Client: How does the starting design sit on the HCP-like protein from Rhizophagus irregularis?

The target sequence is: MYTADLGHNKAQYNLALMYKDGEGVEKDYNKTFEFSKRSAEGKYYRGVLQLGICYYEGIGTSVNKQKGYELIQEAKILEKRRTK

The starting antibody Fv is: VH: DVQLQESGPSLVKPSQTLSLTCSVTGDSVTSGHWSWIRKFPGNRLEYMGYVAKDGGAVYNPSLKSRISITRDTSKNQYYLDLNSVTTEDTATYYCANIGGSYWGQGTLVTVSA VL: DIVLTQSPATLSVTPGNSVSLSCRASQSIKQLLHWYQQKSHESPRLLIKFADILMSGIPSRFSGSGSGTDFTLSINSVETEDFGMYFCQQVVDDNYTFGGGTKLEIK

Structure prediction before any mutation:
């Protein structure tokens, strides 16, 4: 059961956004990618989405459009399961 | 926050080179992929091309013979050069990031004798 | 070349009614399509990425759907601030072409 870890994965997603936008921290796309990846490993759908976007657009990583698209589709599946 | 600002001439004569500058603040020109897009009279948008974060450029094939997109990392700027312009190149020119979340205000360039 | 055809070219609507705007691709682009709004004297504003992912800060009355060649932008209960141009953009290859646009105007 991963409900107890949801806040951690959401916090990692929020950190990814903070580093992407430079909100309260110096902008750092490598940390954007890293925290998106950690959030995605916990299957938080917004983390999976952000990781997919990182690969598709080359944010903190080399461009990989195939992997990016696959993650974006996975995020949509995860989002639908969350809302039923 | 990321801000983009176009600058350059508002009037260019036919056959000359149109040269525009995009100044980037709040982000590094080496950390992203940066595009030029233009909007013609009649509200049609045309994607012109981009410069990648590694410095390589990719161009719309219809413009490839006369377009150049470059950057200057020390000034945190990137540039559009469009050679041999005609009145059909009259448009509002925008700089934007490749993902489409950040756009400049746009600058109208008129090509007229 | 991937060609995006938007229809109708102009759509007149009374505020409060719902509308759907069409974007058709000349070949399958899966869900690799973005939607933009552009009001008079403003820069384009990103509404939707990847066919159906609503951007943060965009009202929930906007939604996108479609895959392959047929895509729809829906606006549920149009508000006066929604009038303007709408563009689709394919993001499949490195030539990120736009559709011809749909003008949404008050009836």

Consultant: VL lies against the helical residues L49, Y56, K65, Y69, I72, Q73 and K76, with a salt bridge to E57. VH reaches K27, Y29 and the loop at G58 and T61. Numbering is sequential along each chain, and residues without VH or VL belong to the target. Every structure and effect here is computed, with no experiment to confirm it.

Client: VL F50 packs on Y56 and I72, VL D52 pairs with K76, and VL I53 rests on L49 and K76. Would VL F50V/D52L/I53Y strengthen binding?

Consultant: No, it is predicted to weaken greatly, with no reliable pose. Losing both an aromatic ring and a salt bridge may be responsible.

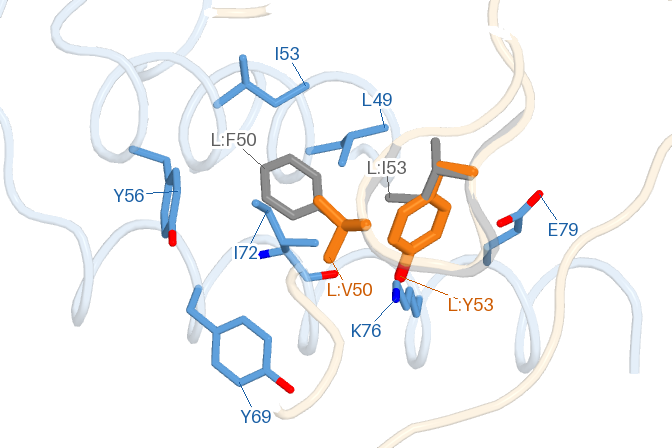
VL I53Y and F50V are overlaid on the earlier pose near L49, Y56, I72 and K76, with old side chains gray, new ones orange and target residues blue. Each close-up shows one of several predicted models, with close polar atoms joined by dashes; the discussion ignores those that don't recur across predictions.

Client: VL K30 lies against Y69. What would you expect from VL K30V/F50L/I53L, which also revisits those two packing positions?

Consultant: Expect much weaker binding, again without a trustworthy pose. The replacements are all hydrophobic, so shape may matter more than greasiness.

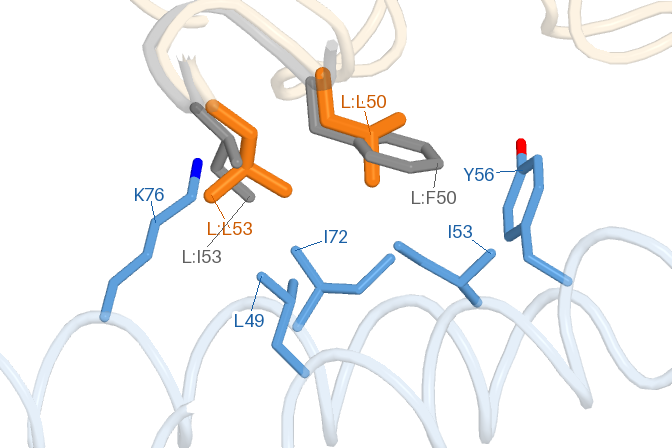
VL F50L and I53L are overlaid on the earlier pose near L49, Y56, I72 and K76.

Client: VH G99 grazes E57, and VL D93 grazes K65. Would you keep or drop VH G99R/VL D93E?

Consultant: Drop it; predicted binding suffers badly. The arginine forms a salt bridge with E57 but approaches the positive K20, which may outweigh the gain. The glutamate finds no steady partner, and VL Q31 loses its hydrogen bond to Y69.

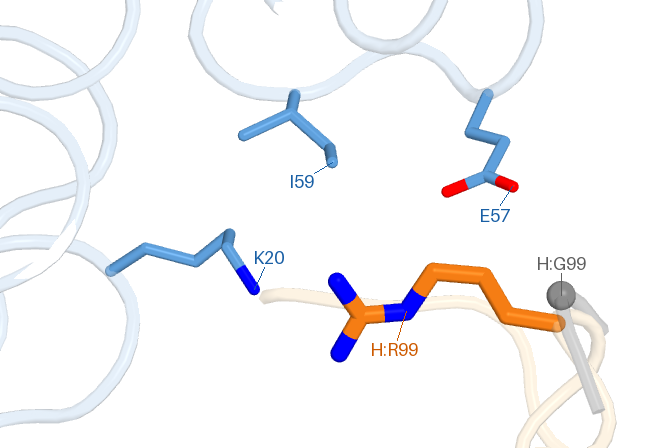
VH G99R is shown with K20, E57 and I59.

Client: VH K53 hydrogen-bonds to the G58 and T61 backbone, and VL L32 packs on Y56 and Y69. What's VH K53N/VL L32I likely to do to binding?

Consultant: Likely enhance it, making this the best design so far. The asparagine gives up those bonds, while the isoleucine retains both tyrosines. New hydrogen bonds join VH H33 to the E57 backbone and the VL D93 backbone to K65, so the interface may settle better overall.

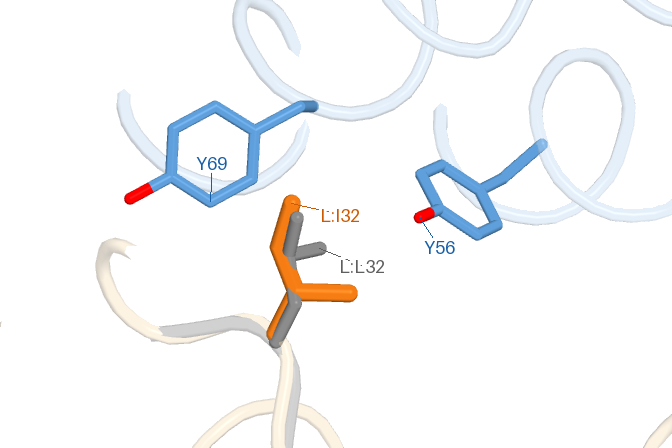
VL L32I is shown with Y56 and Y69.

Client: VH S31 packs on Y29, and VL V92 skims Y56 and K65. True or false: VH S31R/VL V92L binds about as well as the best design so far?

Consultant: False; its predicted binding is worse. The arginine only brushes D28, Y29 and G58, and the leucine adds nothing. A small residue may fit Y29 better.

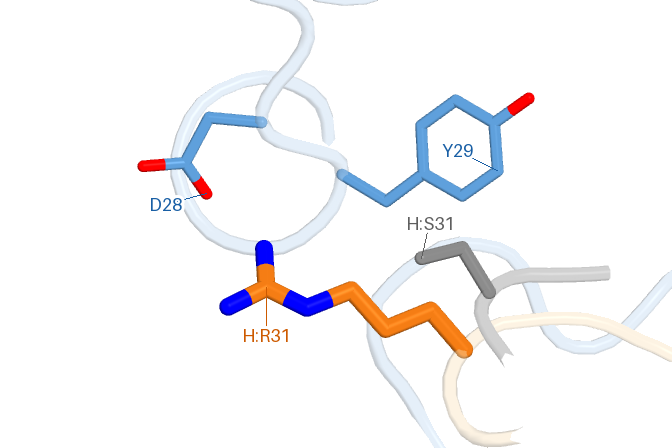
VH S31R is shown with D28 and Y29.

Client: VL Y96 hydrogen-bonds to K65, beside the light touch of VL V92. Would VL V92L/Y96R make binding stronger?

Consultant: No, it is expected to weaken. The leucine remains marginal, the arginine brings positive charge near K65, and VL D93 loses its bond there. Repulsion is a plausible cause.

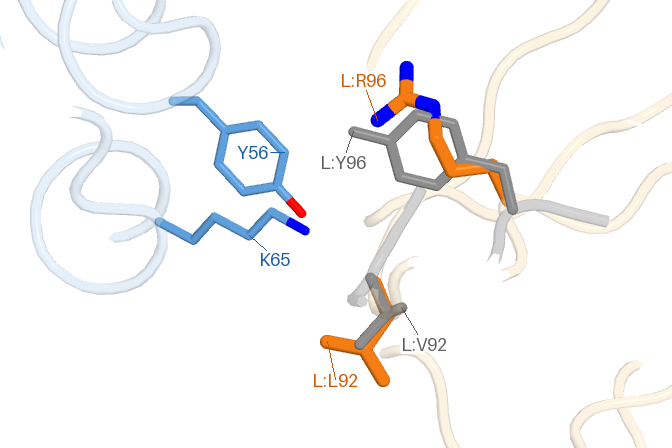
VL V92L and Y96R are shown with Y56 and K65.

Client: VH T30 has no steady contact, while VH H33 bonds to the E57 backbone and packs on G58. What would you expect from VH T30S/H33Y?

Consultant: Expect stronger binding; both replacements carry forward. The tyrosine packs on G58 and V63 and bonds to the V63 backbone, and VL Y96 now packs on K65. The serine stays out of contact, so the larger ring is the likelier contributor.

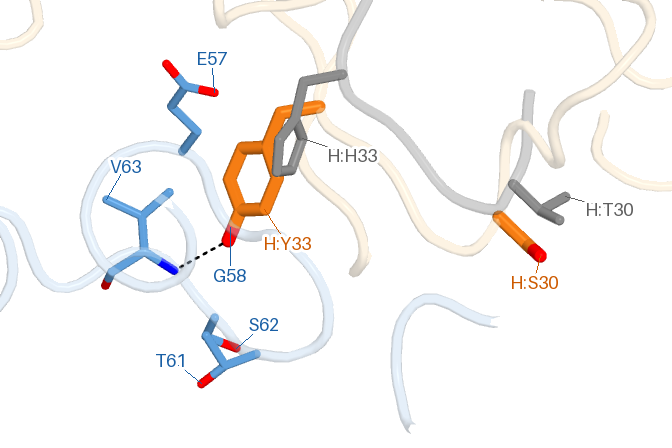
VH H33Y and T30S are shown with E57, G58 and V63.

Client: VH G26 grazes K27, VH I98 packs on E57, and VL V92 skims Y56 and K65. Keep or drop VH G26Y/I98V with VL V92P?

Consultant: Drop it; modelled binding falls sharply. The valine loses E57, and the other two remain peripheral, although the VL V91 backbone gains a bond to K65. Replacing glycine or introducing proline could strain the loops, but the contacts don't explain so large a fall.

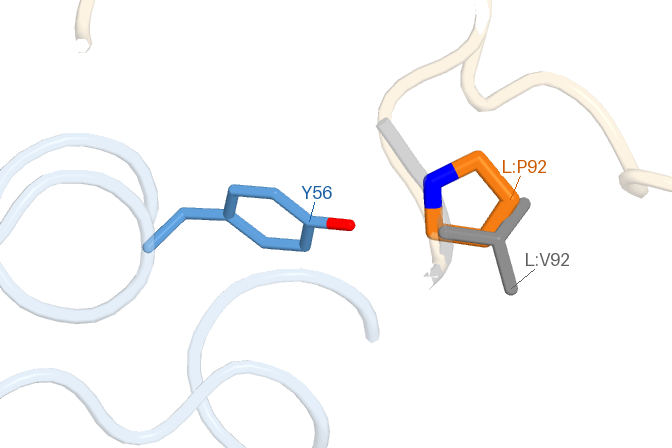
VL V92P is shown with Y56.

Client: VH G32 has no steady partner, VH N53 brushes T61 and S62, and VH I98 packs on E57. What's VH G32I/N53K/I98R likely to do?

Consultant: Likely enhance binding, and it becomes the best design so far. The isoleucine packs on Y29, the restored lysine bonds to the G58 and T61 backbone, and the arginine to the E57 backbone. VH D27 gains a salt bridge with K27, and VH S31 packs on Y29. Together these apparently outweigh looser contact at VH Y33 and VL V91.

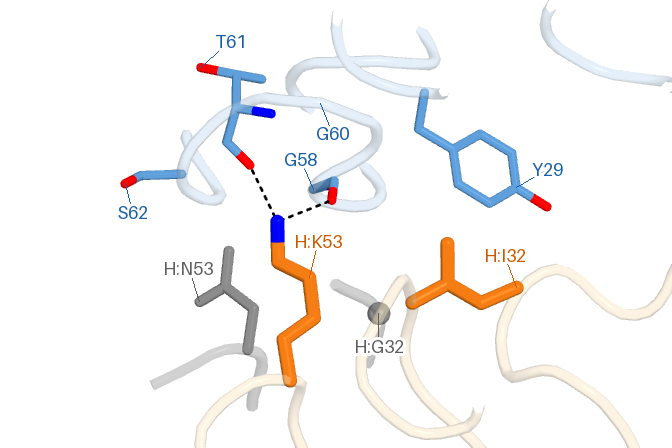
VH N53K and G32I are shown with Y29, G58 and T61.

Client: VL Q31 hydrogen-bonds to Y69, Q73 and K76, and VL F50 packs on Y56 and I72. True or false: VL Q31L/F50E leaves binding about equal?

Consultant: False; it is predicted to be far worse, with no dependable pose. Leucine cannot make side-chain hydrogen bonds, and glutamate probably suits that hydrophobic patch poorly.

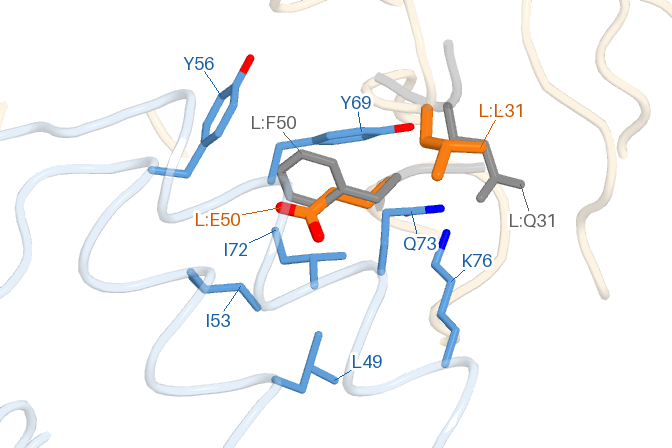
VL F50E and Q31L are overlaid on the earlier pose near Y56, Y69, I72, Q73 and K76.

Client: VH Y33 rests on V63, and VL K30 on Y69. Would VH Y33N/VL K30Q strengthen binding?

Consultant: No, it weakens in the prediction. The glutamine retains Y69, but the asparagine scarcely reaches E57 or V63, and VH R98 sits near the like-charged K65. The missing ring seems the likelier problem.

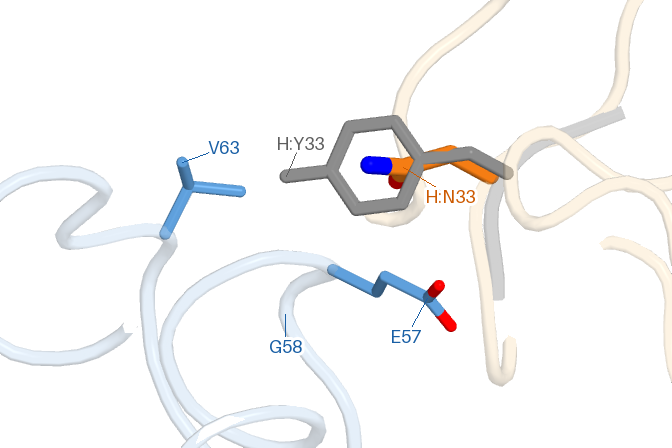
VH Y33N is shown with E57, G58 and V63.

Client: With VH Y33 on V63 and VH G99 grazing E57, what would you expect from VH Y33F/G99S?

Consultant: Expect roughly unchanged binding, so neither carries forward. Phenylalanine still packs on V63, suggesting that the hydroxyl is dispensable, and serine only grazes E57. Added VL contacts with Y56 and K65 bring no clear gain.

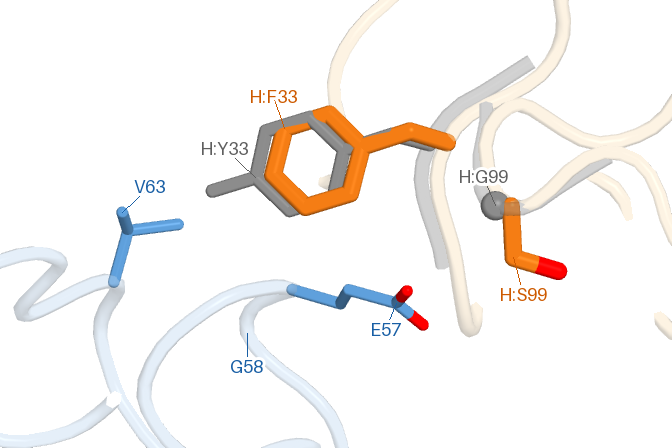
VH Y33F and G99S are shown with E57, G58 and V63.

Client: VL D52 forms a salt bridge with K76, and the VL V91 backbone bonds to Y56. Keep or drop VL D52Q/V91I?

Consultant: Drop it; predicted binding suffers greatly. The isoleucine keeps its bond and adds packing on Y56, but glutamine touches K76 without the charge pairing, a likely cost. VH R98 gains contacts with Y56 and E57 but also nears K65.

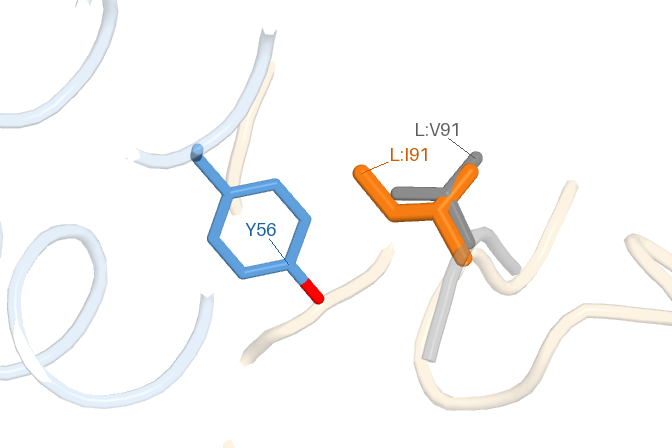
VL V91I is shown with Y56.

Client: The VH G26 backbone bonds to K27, VL K49 pairs with E57, and VL V92 skims Y56 and K65. What's VH G26D with VL K49A/V92L likely to do?

Consultant: Likely diminish binding. The aspartate keeps the backbone bond and the leucine stays marginal, but alanine loses the salt bridge, and VH D27 stops packing on K27. New bonds from VH R98 and VL Y96 apparently don't compensate.

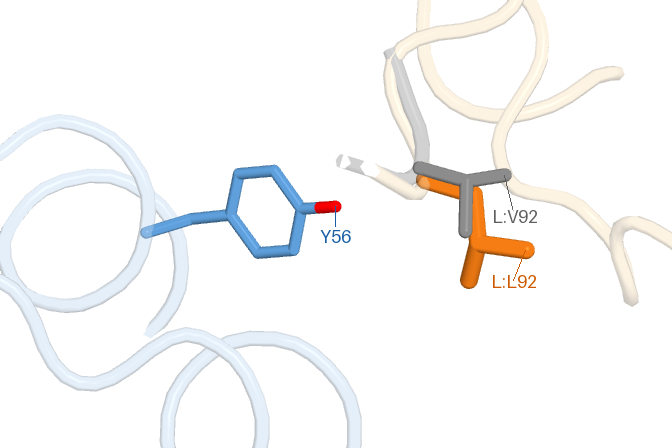
VL V92L is shown with Y56.

Client: VH R98 bonds to the E57 backbone, and VL Y96 now just brushes K65. True or false: VH R98N/VL Y96W binds about as well as the best design so far?

Consultant: True, as predicted here, so the design stays as it is. The asparagine loses contact and the tryptophan only brushes K65. New backbone bonds from VL V92 to Y56 and VL D93 to K65 may offset the loss.

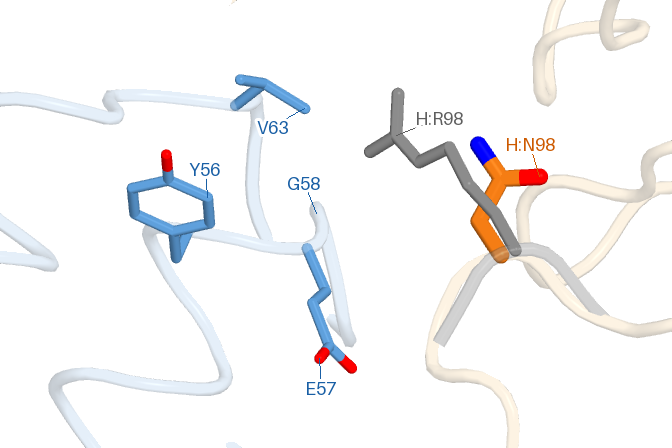
VH R98N is shown with Y56, E57, G58 and V63.

Client: VL D52 and VL D94 form salt bridges with K76 and K65, respectively. Would VL D52Q/D94Y strengthen binding?

Consultant: No, it is predicted to weaken greatly. The glutamine merely packs on K76, and the tyrosine hardly meets K65. Leaving both lysines without these acidic partners is the probable reason.

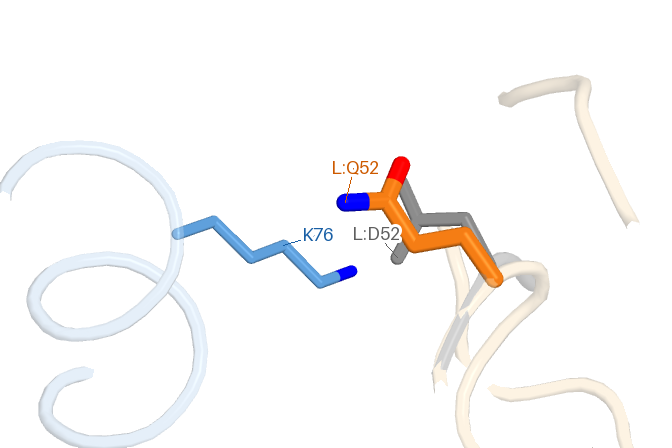
VL D52Q is shown with K76.

Client: Which candidate is best overall?

Consultant: The one carrying VH T30S/G32I/H33Y/I98R and VL L32I, with VH K53 restored. Its predicted binding is far better than the start's, and its modelled interface is confident.

Its sequence is: VH: DVQLQESGPSLVKPSQTLSLTCSVTGDSVSSIYWSWIRKFPGNRLEYMGYVAKDGGAVYNPSLKSRISITRDTSKNQYYLDLNSVTTEDTATYYCANRGGSYWGQGTLVTVSA VL: DIVLTQSPATLSVTPGNSVSLSCRASQSIKQILHWYQQKSHESPRLLIKFADILMSGIPSRFSGSGSGTDFTLSINSVETEDFGMYFCQQVVDDNYTFGGGTKLEIK

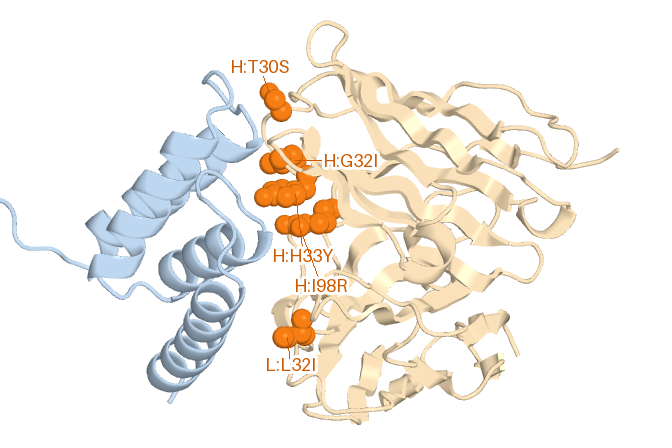
The final complex shows the target in pale blue, the binder in pale orange and side chains that differ from the start as orange spheres.

Client: What does this target want from a binder?

Consultant: Replacements came in groups, so individual roles are inferred. The predictions favor an aromatic VL F50 on Y56 and I72, hydrophobic VL I32 and VL I53 on Y69 and L49, and a polar VL Q31 for Q73 and K76. They favor opposite charges too: VL D52 with K76, VL D94 with K65, VL K49 with E57 and VH D27 with K27.

On VH, they favor a small residue at 31 and isoleucine at 32 against Y29, a ring at 33 on V63, and lysine at 53 reaching the loop backbone, while arginine at 98 seems replaceable. They count against stripping out salt bridges, losing the ring at VL 50 and placing positive charge near K20 or K65. No candidate that changes VL V92 improves in the predictions.